Changing a minibinder against a dienelactone hydrolase domain-containing protein

The target is a dienelactone hydrolase domain-containing protein, possibly just one domain of it: MATVIFFHSVYGLRSLEHEAVERVQAAGHKAFAPDLYDGLIARSIEEGFEFKDEIGWPTICERAEWALAGLPAATVLAGFSMGAAVAASLWPKREKTAGVLFLHGIAAIADNARKGLPLQLHLADPDPFEPEEDVATWRQATARSGTAAEIFRYPGGGHLYTDASLPDYDAKAADLTWKRVIGFLDAIDTRT

The starting design is a minibinder of 64 residues: MSREELRKAVAREVIRMIRERKAASGSEKDKEQIKTLPILLYRVQMRPHALDYVARAIREIERQ

Co-folded model of the target and the binder:
Amino acid sequence: MATVIFFHSVYGLRSLEHEAVERVQAAGHKAFAPDLYDGLIARSIEEGFEFKDEIGWPTICERAEWALAGLPAATVLAGFSMGAAVAASLWPKREKTAGVLFLHGIAAIADNARKGLPLQLHLADPDPFEPEEDVATWRQATARSGTAAEIFRYPGGGHLYTDASLPDYDAKAADLTWKRVIGFLDAIDTRT
Amino acid sequence: MSREELRKAVAREVIRMIRERKAASGSEKDKEQIKTLPILLYRVQMRPHALDYVARAIREIERQ
Repeated sequence: MATVIFFHSVYGLRSLEHEAVERVQAAGHKAFAPDLYDGLIARSIEEGFEFKDEIGWPTICERAEWALAGLPAATVLAGFSMGAAVAASLWPKREKTAGVLFLHGIAAIADNARKGLPLQLHLADPDPFEPEEDVATWRQATARSGTAAEIFRYPGGGHLYTDASLPDYDAKAADLTWKRVIGFLDAIDTRT
Repeated sequence: MSREELRKAVAREVIRMIRERKAASGSEKDKEQIKTLPILLYRVQMRPHALDYVARAIREIERQ
């Protein structure tokens, strides 16, 4: 049994994150999705960044850290878009994490990343929010760190293609993403 | 507030001002350009040490 924590996008904690938790738990793992926005739900990316500024990035990261405090040291860090940056901000303090999942966005590779640490990046193809040159730079960072990164690209939807509440949504891409995320957690479980 | 957090807050406000000016114009060109502002906002907010993205936001206003 693996444990994973999902950090939400700039939209706040919505059905996407609840359904992610349900899928992972149905597969025999533990999953959590903390509310970093204290109940605020954005109707647009602009409003989401207004909420981020009102709350403050340090407070968002502190809320994420509090949610992690009672979880196993090996908890997998996962994030959707902005949530990937939250995961990356906590990663240096979570040296024993069993892996990191980047959904809909790249973020920093921790300087203290363990050699061979499994990572997955899941992006729309194309993703106008993540230019190809930035993804290439991210891949080079994973290579320099010695992490074991997999990069998956999915046609058919927009930036947040796993989110059924948005026009971005693509069911085929979303289903394949979740199959791969569950396979990632299964592989981590067989090592413990 | 860190200098980077201040720069990001300023850049967000600049992008909001761009959106307001373009919405007020009502032209089809400006309506189309409004659709790309969430992408610019994301890049400015989510890139580490993003002085280049702040500068791009300011230059975008100056060109418009």

One side of the target site is a largely helical stretch where hydrophobic I45 and F49 lie among acidic E46, E50 and D53. The other is a loop running through P128, F129, E130 and P131, with D134 nearby. The binder's first helix forms salt bridges from R12 to target D53 and from R19 to target E46. Its second helix spans both sides, and R47, in the loop that follows, pairs with target E130 and D134.

All structures and binding effects described here come from computation, not from measurement. Each variant is built on the working design, the best one so far, and compared with it.

Variant 1. I39K is predicted to weaken binding. In the binder's second helix, I39 rests against target P128 and F129, whereas the lysine variant cannot be placed on the target with confidence. A flexible, charged side chain is probably a poor partner for those nonpolar rings, and the change is dropped.

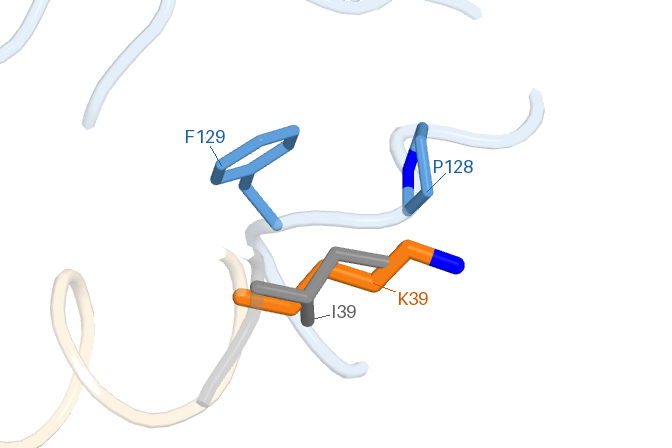
I39K beside target P128 and F129, with the old side chain in gray, the new one in orange and target residues in blue. Dashes in these pictures mark polar contacts in a single prediction; a bond that most other predictions lack is treated as absent in the text.

Variant 2. With R12H, in the first helix, predicted binding is essentially unchanged. Histidine keeps the arginine's packing against target F49 and E50 and replaces its salt bridge to target D53 with a hydrogen bond. A full positive charge seems dispensable here, but with no clear gain the working design keeps R12.

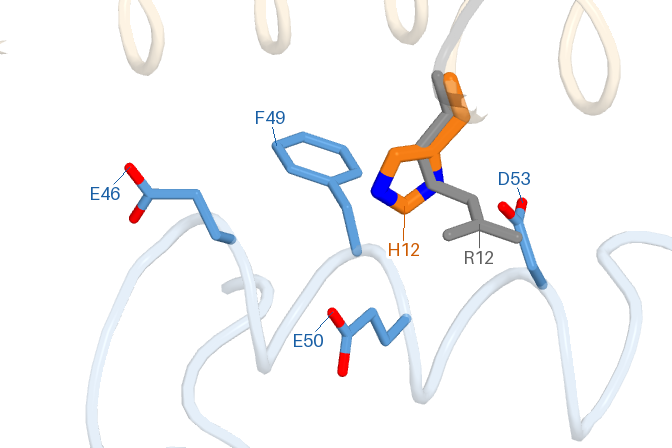
R12H with target E46, F49, E50 and D53.

Variant 3. A9E and L41N together are expected to hurt. Binder A9 only grazes target D53, while binder L41 lies against target I45, E46 and F49. No reliable binding arrangement emerges for the variant. Placing an acid near an acid could be responsible, as could making a hydrophobic contact polar, and neither change is kept.

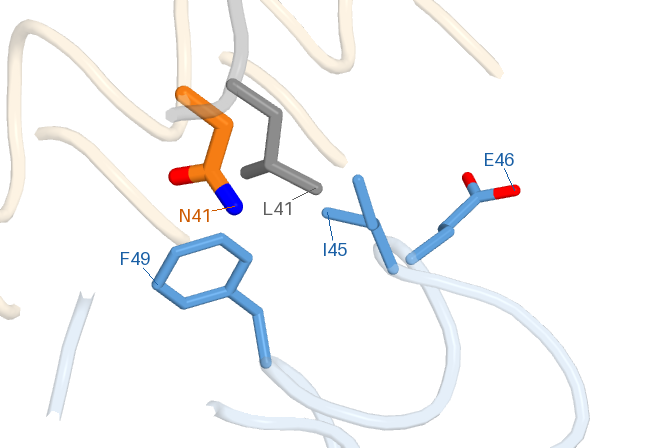
L41N with target I45, E46 and F49.

Variant 4. R19K is predicted to be harmless. Lysine preserves the salt bridge from the first helix to target E46, which suggests that either positive side chain can serve in this arrangement. It brings no clear advantage, so arginine stays.

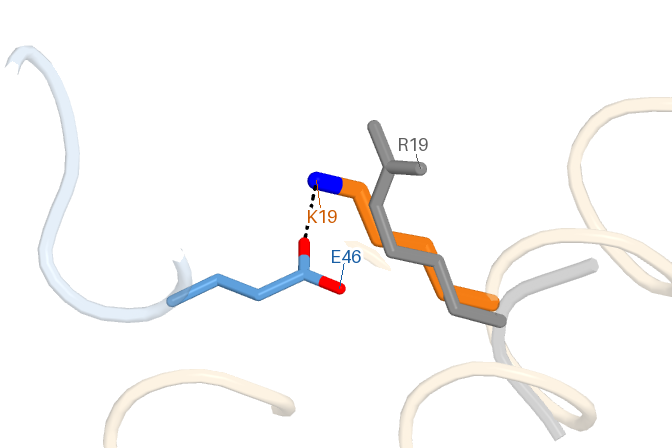
R19K next to target E46.

Variant 5. The predicted effect of Y42W is strongly negative. From the second helix, the tyrosine packs against target F129 and E130 and hydrogen-bonds to that glutamate. With tryptophan, the binder's placement becomes uncertain. The larger ring may not fit, and it lacks the tyrosine's hydroxyl group. Y42 is retained.

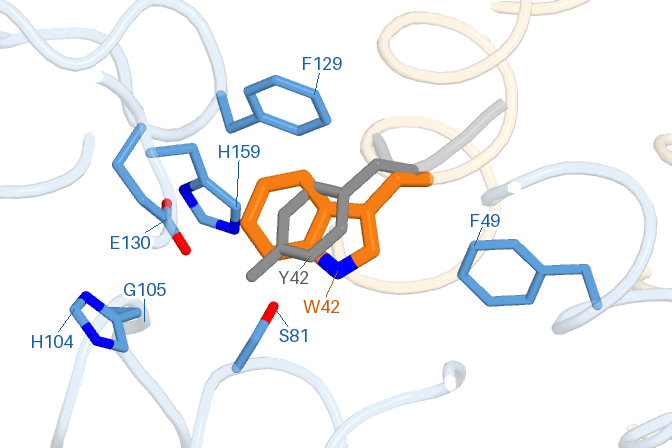
Y42W laid onto the earlier design's pose, among target residues including F49, H104, F129, E130 and H159.

Variant 6. L41V and R43N, both in the second helix, are predicted to strengthen binding greatly. Valine keeps the leucine's contact with target F49 but gives up target I45 and E46. Asparagine only brushes target F129, whereas the arginine hydrogen-bonds to the backbone of target P128 and lies against P131. The first helix also engages differently: binder I15 and I18 now meet target E46, binder K8 meets target D53, and binder R12 loses its packing. Smaller side chains may let the helices settle more favorably, though neither change can be credited alone. Both enter the working design.

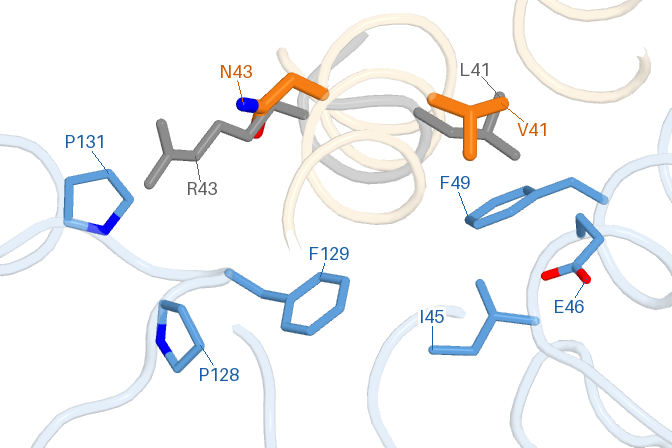
L41V and R43N with target I45, E46, F49, P128, F129 and P131.

Variant 7. Combining R19K with R47L is predicted to be very harmful. Binder R19 now pairs with target E50, and lysine maintains that bridge. Leucine, however, finds no lasting contact, so the loop loses its salt bridges to target E130 and D134 and its hydrogen bond to the backbone of target F129. The binder also shifts on the target. Losing R47 is the likelier cause, although R19K has not been tested alone on this working design. Both arginines stay.

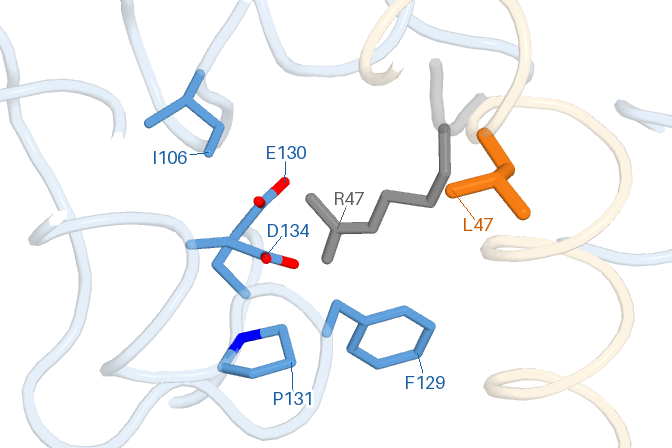
R47L with target I106, F129, E130, P131 and D134.

Variant 8. P38E is expected to help. The proline, in the second helix, hardly reaches target F129, whereas glutamate packs against target I45. Binder Q45 also gains a backbone hydrogen bond with target K52. The new acid sits close to target E46, but better packing, or the removal of a proline from a helix, may outweigh that repulsion. P38E joins L41V and R43N in the working design.

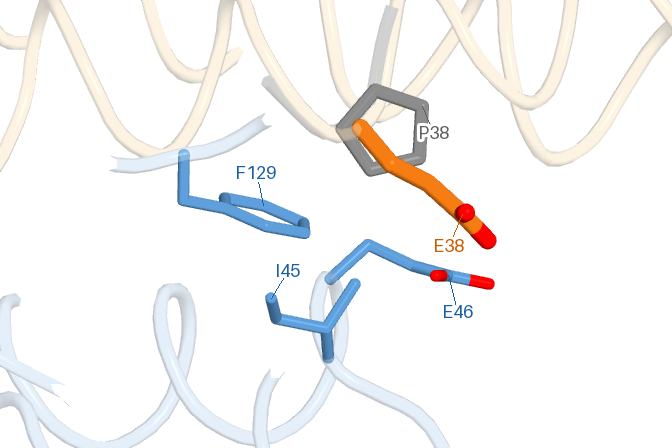
P38E with target I45, E46 and F129.

Variant 9. With R7A and Q45D, predicted binding is sharply reduced. Binder R7, though near the like charge of target K52, forms a salt bridge to target D53 that alanine cannot make. Binder Q45 lies against target F49 and hydrogen-bonds to target K52 and D53. Aspartate trades all this for a salt bridge to that lysine, and the binder moves. The new charge pair apparently cannot offset the combined losses, so the variant is set aside.

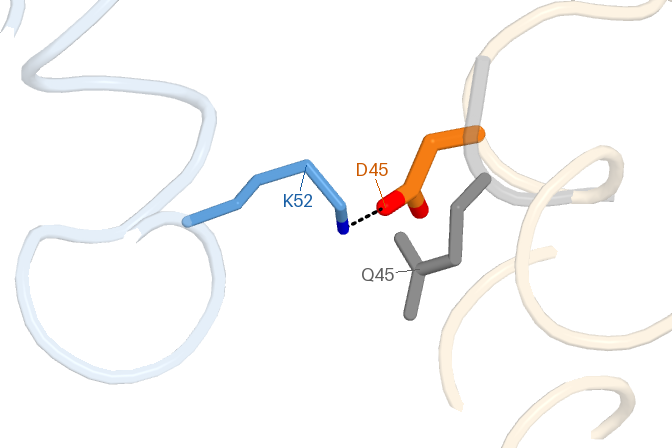
Q45D near target K52, with the old binder laid onto the new pose.

Variant 10. R19N has a negative predicted effect. The salt bridge to target E50 disappears, leaving only a faint contact with target E46. Asparagine probably lacks both the reach and the charge for this acidic patch, which lysine and arginine can each bridge to. R19 remains.

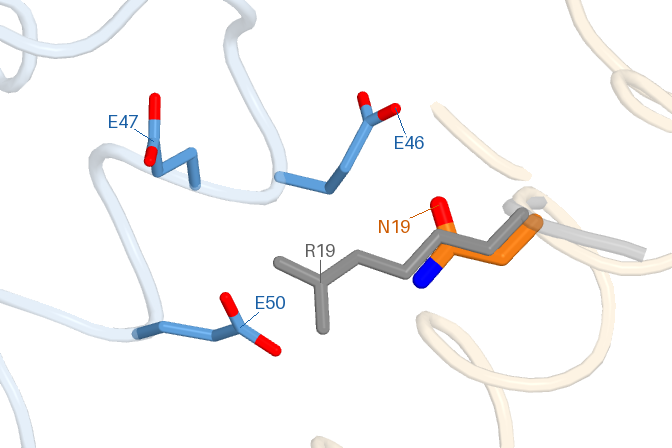
R19N with target E46, E47 and E50.

Variant 11. R19N paired with R47Y is expected to hurt badly. The changes remove the binder's charged partners for target E50, E130 and D134, and the modelled complex is too uncertain to show new contacts. Because the result is worse than for R19N alone, R47Y appears to add harm of its own, plausibly because tyrosine cannot form salt bridges. Neither is carried forward.

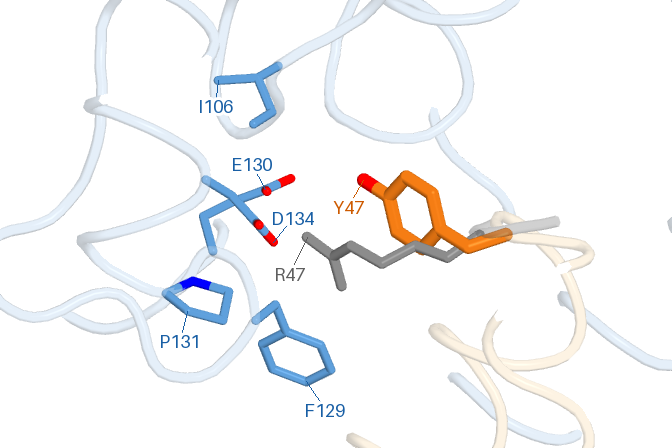
R47Y laid onto the earlier design's pose, with target I106, F129, E130, P131 and D134.

Variant 12. K29L and Q45S, in the second helix, are predicted to weaken binding. Binder position 29 has no persistent target contact with either side chain. Serine at 45 keeps the packing with target F49 and the backbone hydrogen bond with target K52, but loses the glutamine's side-chain bonds to target K52 and D53. Its shorter reach is a reasonable explanation, though an indirect effect of K29L cannot be excluded. Both are dropped.

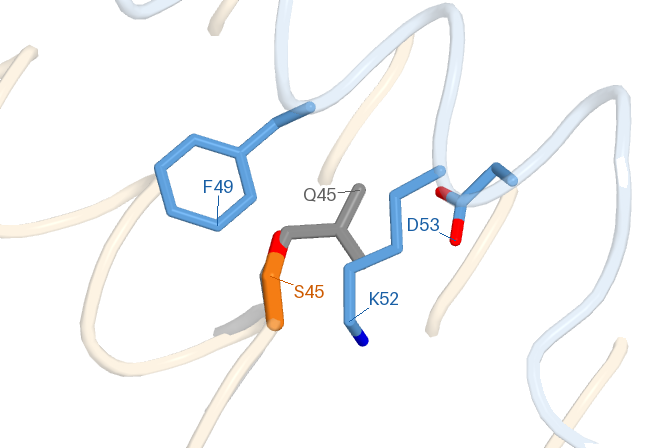
Q45S with target F49, K52 and D53.

Variant 13. R16A, in the first helix, is predicted to be very harmful. Neither arginine nor alanine holds a stable contact with the target, and the small rearrangements elsewhere do not explain so large an effect. The arginine might support the binder's fold or its general attraction to an acidic surface. It stays in the working design.

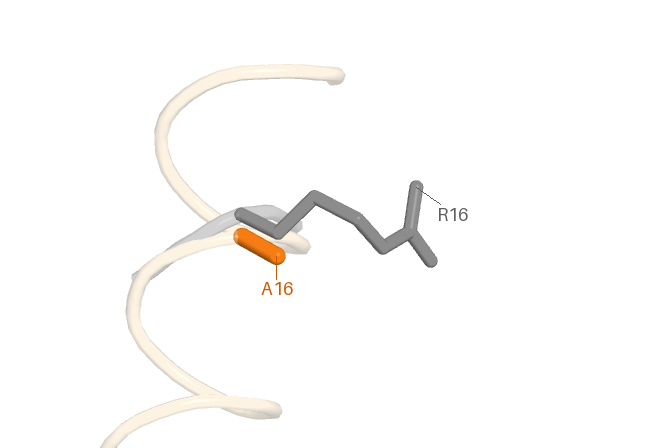
R16A, with no target residue close enough to be drawn.

Variant 14. With I18Y, predicted binding is greatly reduced. Both side chains reach from the first helix to target E46, but in the variant binder K22 loses its salt bridge to that residue and binder E38 comes away from target I45. The bulky ring may disturb neighboring contacts while keeping its own. I18 is retained.

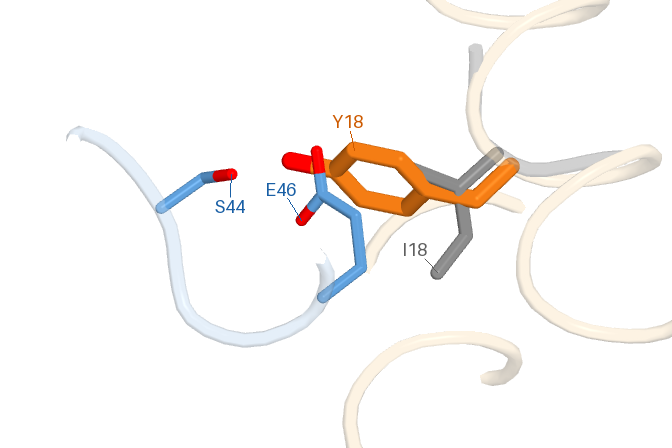
I18Y with target S44 and E46.

Variant 15. The predicted effect of K8N with Y42T is strongly negative. Asparagine only skims target D53, against which the lysine packs. Threonine still touches target F49 and F129, but lacks the tyrosine's contact with target H159 and its hydrogen bond to target E130. Binder R12 also replaces R7 as the salt-bridge partner of target D53. Together with Y42W, this suggests that tyrosine has a suitable length and shape, although K8N may share the blame. The variant is discarded.

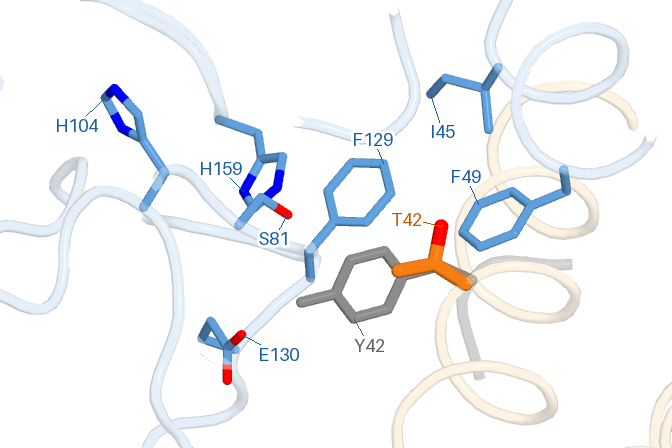
Y42T among target residues including F49, F129, E130 and H159.

Variant 16. N43L is predicted to be harmless. The asparagine has no regular partner on the target, and leucine only brushes target F129 and P131, probably too lightly for its hydrophobicity to pay off. The working design keeps N43.

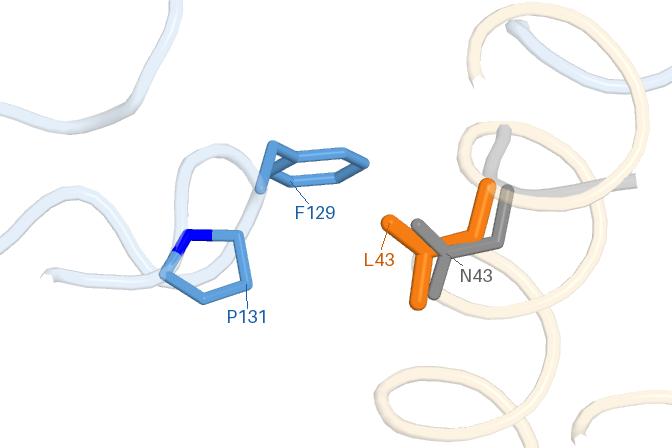
N43L with target F129 and P131.

Variant 17. I18A and R19K together are predicted to weaken binding greatly. Alanine still touches target E46 and lysine still bridges to target E50, so the contacts explain little. Binder Q45 loses its backbone hydrogen bond with target K52, but that also happens with the harmless N43L. Less packing volume at 18 or altered bridge geometry at 19 could matter, and neither change is adopted.

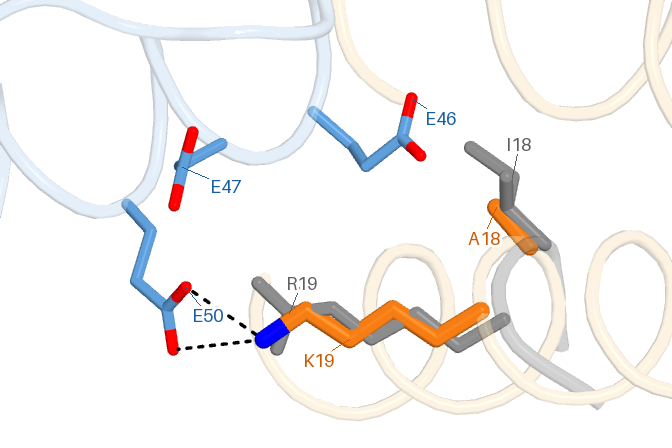
R19K and I18A with target E46, E47 and E50.

Variant 18. I39W leaves predicted binding about the same. Tryptophan keeps the isoleucine's contact with target F129 and exchanges target P128 for P131. Set beside I39K, this suggests that nonpolar character matters more here than exact size. I39 stays.

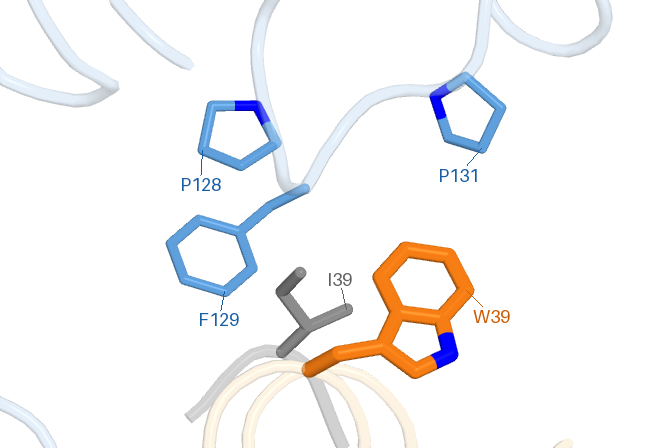
I39W with target P128, F129 and P131.

The best design overall is variant 8, which carries P38E, L41V and R43N. Its interface is modelled with confidence, and its predicted binding is much improved over the start.

Its sequence is: MSREELRKAVAREVIRMIRERKAASGSEKDKEQIKTLEILVYNVQMRPHALDYVARAIREIERQ

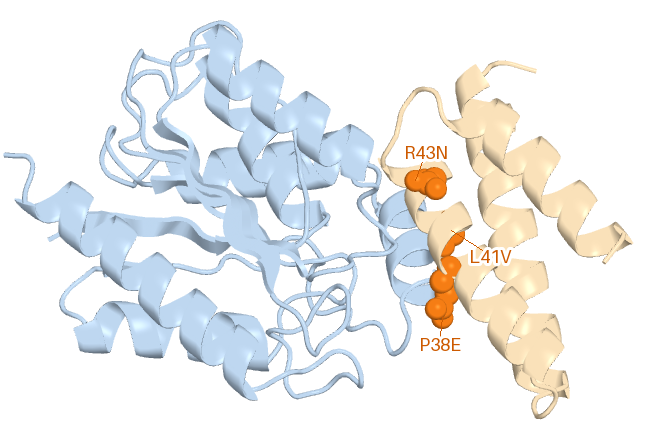
The whole final complex, with the target in pale blue, the binder in pale orange and the side chains that differ from the start as orange spheres.

Against this target, the predictions favor a hydrophobic center flanked by positive charges. In the center, binder V41, Y42, Q45 and M46 gather around target F49, and a nonpolar side chain at binder position 39 covers target F129. Tyrosine is preferred at 42, where it also hydrogen-bonds to target E130, and glutamine appears to suit 45, where it reaches target K52 and D53. Smaller side chains at binder positions 41 and 43 are favored as a pair, and glutamate is favored over proline at 38.

On the flanks, long basic side chains match the target's acids: binder R7 with target D53, R19 with target E50, K22 with target E46, and R47 with target E130 and D134. The predictions also favor keeping binder I18, and R16 despite its lack of a steady contact. They argue against lysine at 39, tryptophan at 42, tyrosine at 18 and the neutral replacements tried at 16, 19 and 47. Less certainly, because these changes come only in pairs, they also disfavor asparagine at 41 and shorter side chains at 18, 42 and 45.